The target was thioredoxin: MATIDVTEDTFEETVTGEGITLVDAWADWCGPCKRFAPVFEKASEEHTDATFAKLDTEANQGLAAALEIQSIPTLMVFRDGILVFREAGALPPAALEDLIKQVKDLDMDEVRRQVDEQNAQG

The starting binder was a nanobody, numbered sequentially along its chain: EVQLVESGGGLVKPGGSLRLSCAASGFGIWVYPMAWFRQAPGKEREFVSKIEFNGSTNYADSVKGRFTISRDNAKNSLYLQMNSLRAEDTAVYYCARVEIYLGTPKYIWGQGTLVTVSS

Predicted structure:
């Protein structure tokens, strides 16, 4: 399965499930977005255990503002409903592959615990 | 620009109540986990409460049953209702946006609002 489109109406359900969801924020006028699109799509064909979503920022301007998208392309990665990576700019293929591996290697129990346990021990 | 601005702090007697507000700008407050922390003089900043992307809430044991975190997405604001206040609740209270970057939590902090609980 290649990429899917997300909108304001489908964004929450797309990114809050178990597993990894990557979001490529783009617009038709954006040259670097067009160069990144094939990199993102190729990764979607190689990582069928993850969801690859495309967010058209012109069609979804309210969501783009809420997500703090001020330059495109912007890549966001969610794991188990938690935003764990966000960078503006296109990634080359090797960097995207490395990012996916790092996200798969995260200890999500530790991530959740770190956020919640500020005063558990001194 | 991302900003968090707290308000609603003040002097209150033990057993009293206060409601803190945090106005967010530059992002949608519902997009990130949002939290309250506090720091008493001479102590480390400590977690008070968090509200998740999906609306789930968590509280430090010391405030459970007395404090309630909430948000109003239309006003882009986070709130902390503090009831049954005690002297040990005296602190500067900070609103925070929580962001996880490859397993590392990062915080964007407000400037803080002082709560003093004193007879």

All structures and effects on binding described here were computed, so they are plausible estimates rather than measurements.

## Variant 1: Y32F

In the binder's CDR1, Y32 hydrogen-bonded to target E68 and rested against L83. Carrying Y32F, the modelled complex appeared far more stable than the starting one, and this variant became the incumbent, the design on which further substitutions were made.

F32 lay against target L67 and R86, while binder E99 took up contact with L83. Removing the hydroxyl probably let the ring settle into a more favorable, largely nonpolar position, outweighing the lost hydrogen bond.

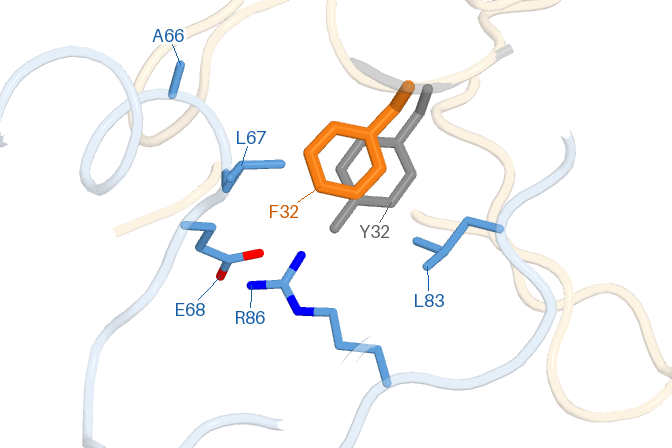
Y32F near target L67, E68, L83 and R86, with the old side chain gray, the new one orange and target residues blue. The close-ups each come from a single predicted structure, whose polar contacts are dashed; the description keeps to bonds found in a majority of the models.

## Variant 2: I100F

In the incumbent's CDR3, I100 touched target V111. The predicted effect of I100F was improved target engagement, and the substitution was carried forward.

F100 kept V111 and also reached target I82 and V115. The larger ring likely spanned this hydrophobic patch between strand and helix more fully than isoleucine could.

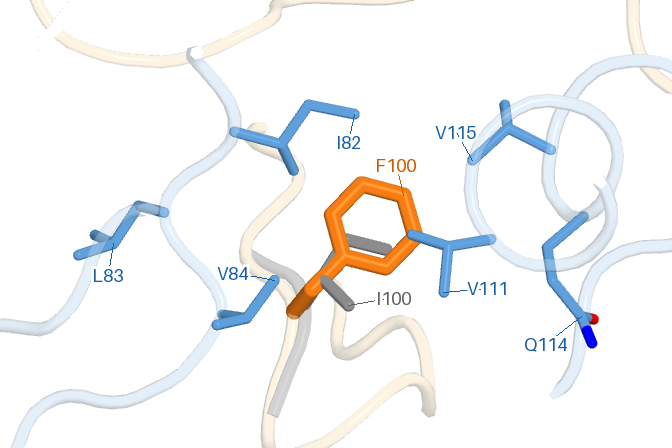
I100F among target I82, V84, V111 and V115.

## Variant 3: G28F

Binder G28, in CDR1, shared a backbone hydrogen bond with target A66. The binder bearing G28F was predicted to engage the target far less tightly than the incumbent did.

F28 touched target L63 and A66, but the backbone bond disappeared, and binder W30 and V31 lost their respective contacts with those same residues. A side chain here seemed to disturb how the loop sat against the helix.

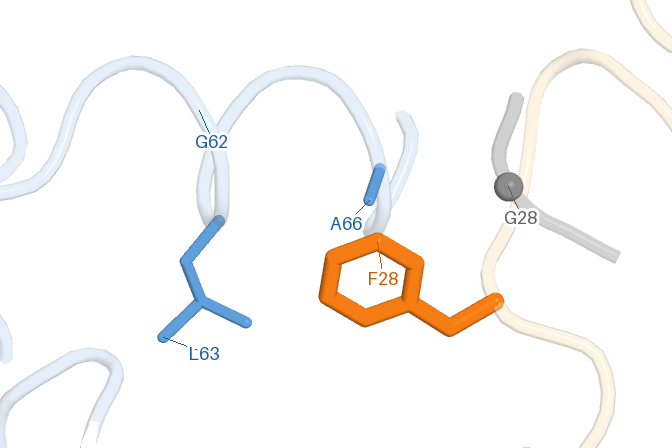
G28F beside target G62, L63 and A66.

## Variant 4: G28T

G28T placed a smaller, branched residue at the glycine that bonded to the backbone of target A66. With it, the computed complex appeared much less stable than the incumbent's.

T28 preserved the bond and touched A66, yet binder W30 again lost target L63, and binder V31 lost A66. Keeping the bond was therefore not enough. The loop may have needed glycine's small size or backbone freedom.

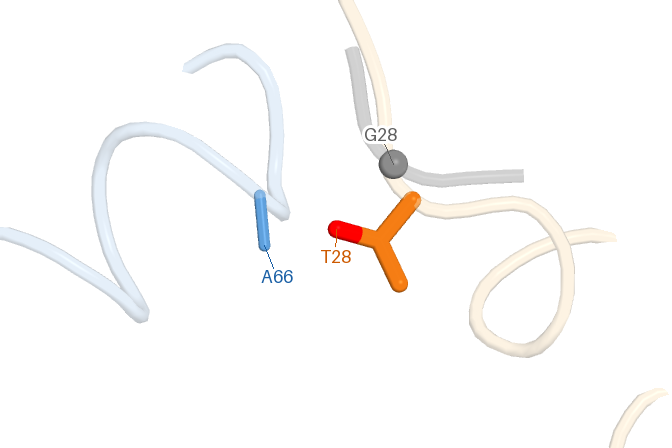
G28T next to target A66.

## Variant 5: F27W

F27 in the binder's CDR1 only grazed target A65, A66 and E68. The modelled effect of F27W was sharply reduced engagement relative to the incumbent.

W27 leaned on target E68 and binder Y107 gained a hydrogen bond to target Q118, while binder E99 lost target L83. These shifts did not readily explain so large a decline.

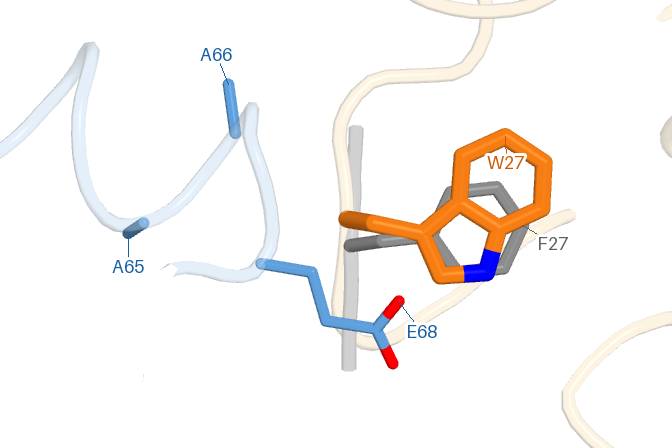
F27W alongside target A65, A66 and E68.

## Variant 6: F53S

F53, in the binder's CDR2, covered the helical target residues F11, E12, V15 and T16. The binder bearing F53S was expected to hold the target about as tightly as the incumbent, which stayed in place.

S53 merely brushed target E12 and G81. Losing so much packing at no clear cost suggested that this patch contributed little overall, however well covered it looked.

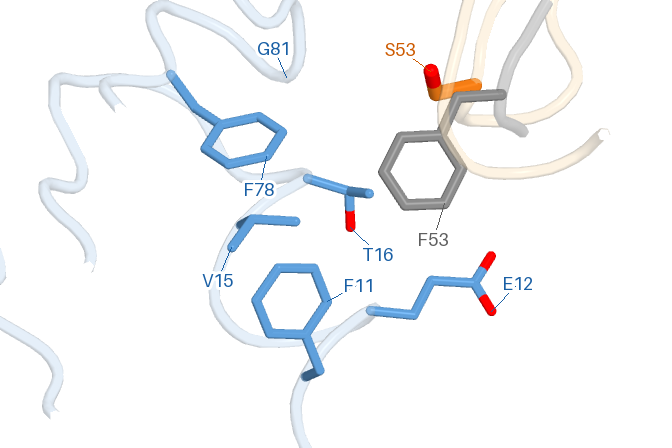
F53S with target F11, E12, V15, T16 and G81.

## Variant 7: E99I

Binder E99, in CDR3, lay against target L83 and formed a salt bridge with R86. Carrying E99I, the predicted complex appeared far less stable than the incumbent's.

I99 found no lasting contact, and binder F32 also lost target R86. Isoleucine could not replace the charge pairing, which may also have held the arginine in position for the CDR1 ring.

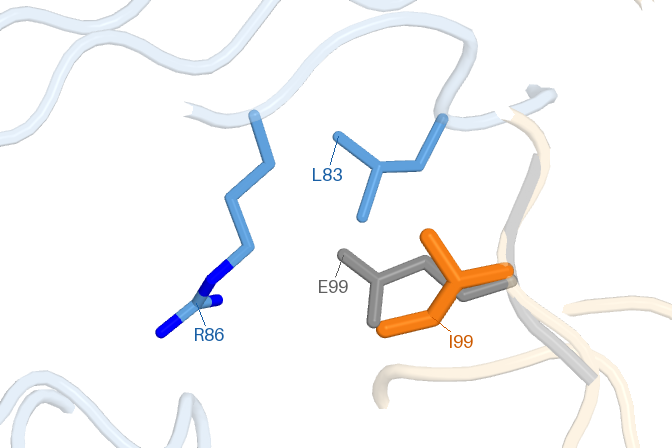
E99I near target L83 and R86.

## Variant 8: Y101I

In CDR3, binder Y101 rested on target strand residues F85 and E87 and hydrogen-bonded to the latter. The computed effect of Y101I was weaker engagement than the incumbent's.

I101 made only glancing contact with target V84 and R86. It apparently lacked the reach to follow the strand, and it had no hydroxyl to offer E87.

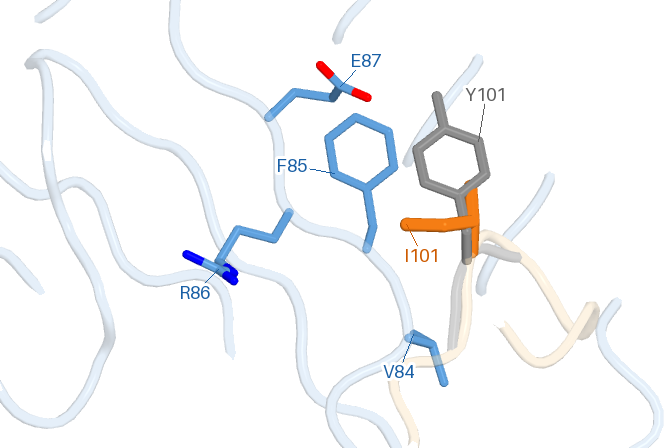
Y101I along target V84, F85, R86 and E87.

## Variant 9: L102R

Binder L102 joined the CDR3 backbone to that of target V84 through a hydrogen bond, and it also touched F85 and Q102. The binder bearing L102R was predicted to grip the target much less tightly than the incumbent did.

R102 retained the V84 and F85 interactions and hydrogen-bonded to target Q102, while binder E99 and Y107 lost target L83 and V115, respectively. Placing a charge in mostly nonpolar surroundings probably cost more than the new bond returned.

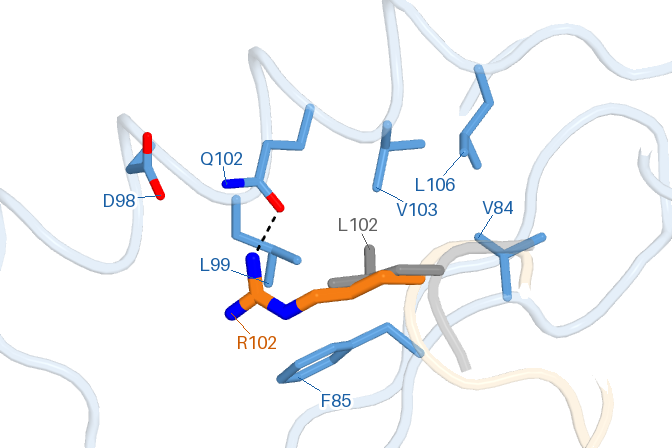
L102R among target V84, F85, L99, Q102 and L106.

## Variant 10: L102G

L102G removed the binder side chain that met target F85 and Q102, beside the backbone bond to V84. With this substitution, the modelled complex appeared far less stable than the incumbent's.

The binder could not be placed reliably, so no new contacts could be assigned. Glycine presumably sacrificed hydrophobic packing and loosened the segment that paired with the target strand.

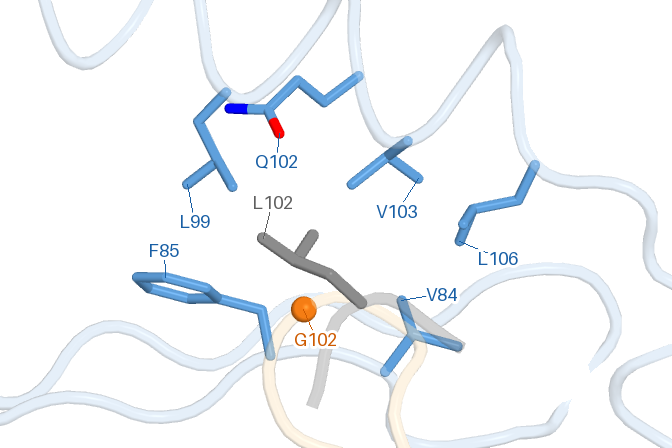
L102G overlaid on the incumbent's pose, with target V84, F85, L99 and Q102.

## Variant 11: P105S

P105 in the binder's CDR3 sat against target helix residue Q114. The predicted effect of P105S was a large drop in engagement relative to the incumbent.

S105 hydrogen-bonded to Q114, but binder F37 lost target A120, and binder Y107 moved from target V115 to Q118. Proline's rigidity may have supported a loop shape that mattered more than the added polar bonds.

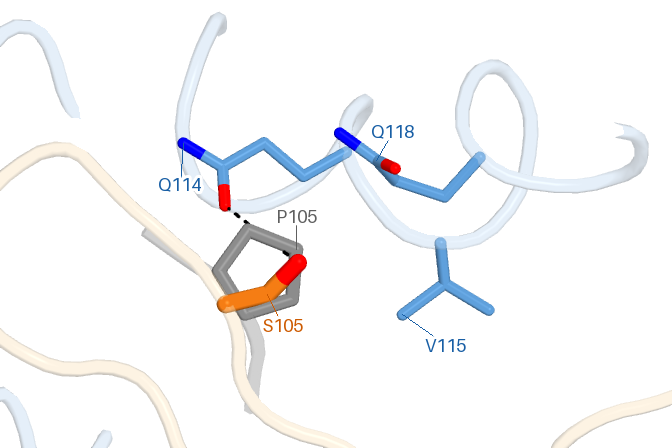
P105S beside target Q114, V115 and Q118.

## Variant 12: G28A

G28A added just a methyl group where the binder's backbone bonded to target A66. The binder bearing it was computed to engage the target less tightly than the incumbent did.

A28 kept the bond and touched A66, but binder V31 lost that residue. The penalty was milder than with threonine or phenylalanine, consistent with a tight spot where even a small side chain intruded.

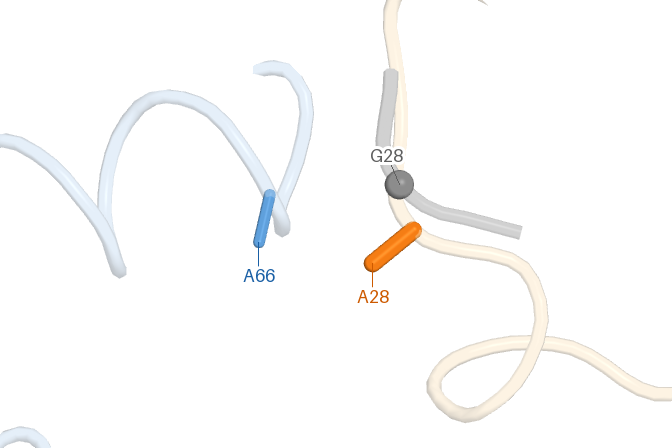
G28A next to target A66.

## Variant 13: G26D

G26 in the binder's CDR1 had only faint contact with target A65 and E68. Carrying G26D, the modelled complex appeared about as stable as the incumbent's, and the substitution was not kept.

D26 remained just as peripheral. Its charge probably faced solvent, where it could neither help nor hinder much.

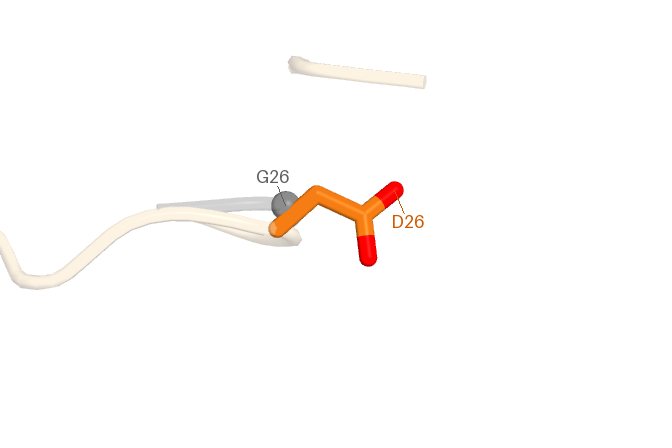
G26D, with no target residue close enough to be drawn.

## Variant 14: V31A

Binder V31, in CDR1, touched target helix residues A66 and L67. The computed effect of V31A was improved engagement, making this variant the new incumbent.

A31 kept A66 and gave up L67, with no changes elsewhere. The contacts alone did not explain the gain, though trimming a branched side chain may have eased crowding against the helix.

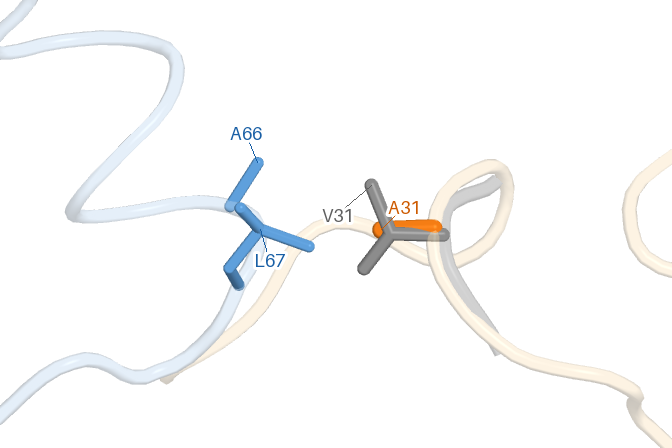
V31A against target A66 and L67.

## Variant 15: F100I

F100I restored the starting residue where binder F100 bridged target I82, V111 and V115. The binder bearing it was predicted to engage less tightly than the incumbent did.

I100 touched target V84 and V111 but missed I82 and V115. This agreed with the earlier comparison at this position and suggested that the ring's broader coverage still mattered with alanine at binder position 31.

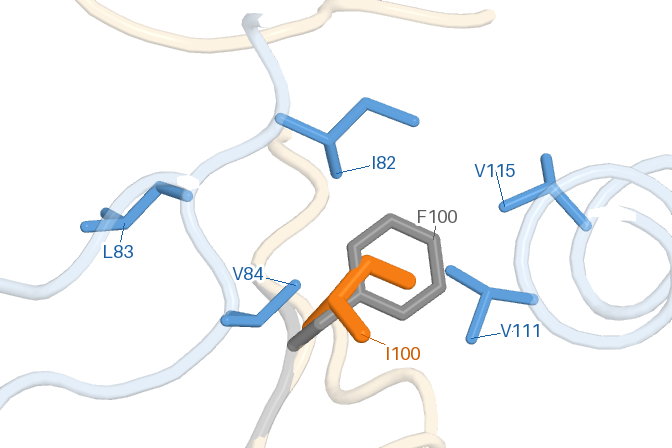
F100I among target I82, V84, V111 and V115.

## Variant 16: F100Y

F100Y added a hydroxyl to the binder ring lying on target I82, V111 and V115. Carrying it, the computed complex appeared roughly as stable as the incumbent's, so phenylalanine stayed.

Y100 met the same target residues. The aromatic ring seemed to be the useful feature, with the hydroxyl tolerated but offering no evident benefit.

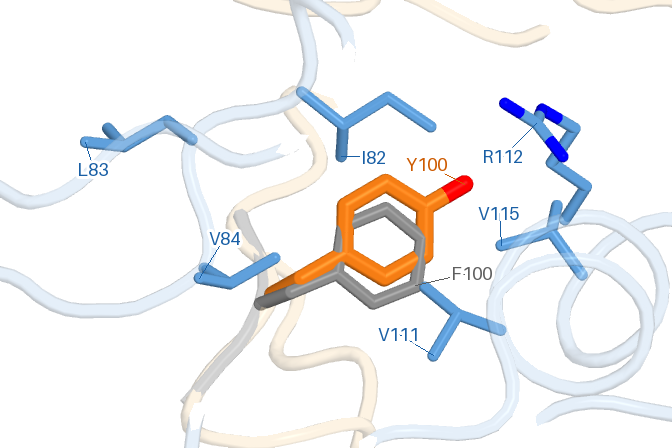
F100Y near target I82, V111, R112 and V115.

## Variant 17: Y101K

Y101K put a positive charge where binder Y101 touched target F85 and hydrogen-bonded to E87. Its predicted effect was reduced engagement relative to the incumbent.

K101 only skimmed target V84 and formed no salt bridge with E87. As with isoleucine, losing the ring and its hydroxyl was the likely cost, and a nearby opposite charge did not guarantee a pairing.

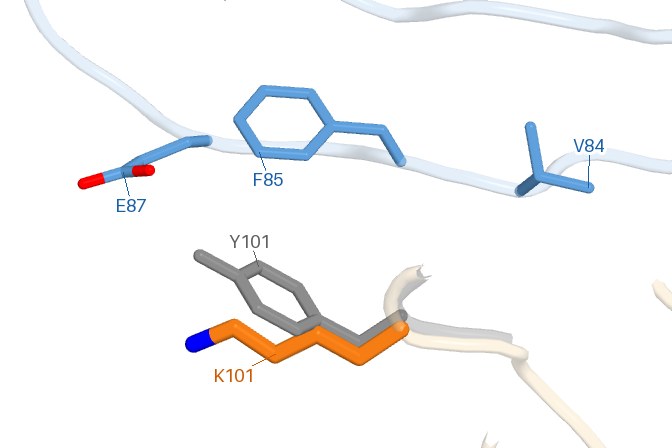
Y101K beside target V84, F85 and E87.

## The best design and what the predictions favored

Variant 14, combining V31A, Y32F and I100F, ranked highest, far above the start in predicted binding. Its sequence was: EVQLVESGGGLVKPGGSLRLSCAASGFGIWAFPMAWFRQAPGKEREFVSKIEFNGSTNYADSVKGRFTISRDNAKNSLYLQMNSLRAEDTAVYYCARVEFYLGTPKYIWGQGTLVTVSS

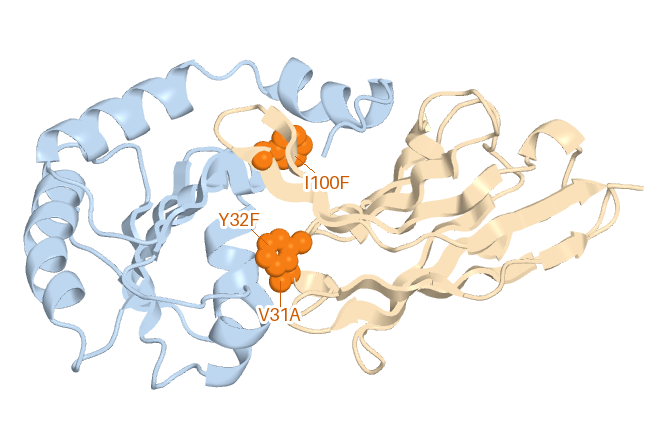
The whole final complex, with the target pale blue, the binder pale orange and the side chains from V31A, Y32F and I100F as orange spheres.

The predictions favored a CDR3 fitted to the target strand from I82 to E87 and the helices nearby. That meant glutamate at binder position 99 to pair with target R86, phenylalanine or tyrosine at 100 to cover I82, V111 and V115, and tyrosine at 101 for F85 and E87. Leucine was preferred at binder position 102, where the backbone bonded to target V84, and proline at 105 against target Q114.

Around target A66 and L67, the models favored a compact CDR1, with glycine at 28, alanine over valine at 31, phenylalanine over tyrosine at 32, and phenylalanine over tryptophan at 27. Binder positions 26 and 53 tolerated the substitutions tried.

The predictions argued against adding a side chain at binder position 28, removing the charge at 99 or the ring at 101, and putting arginine or glycine at 102. Close fit and suitable chemistry appeared to count for more than extra hydrogen bonds.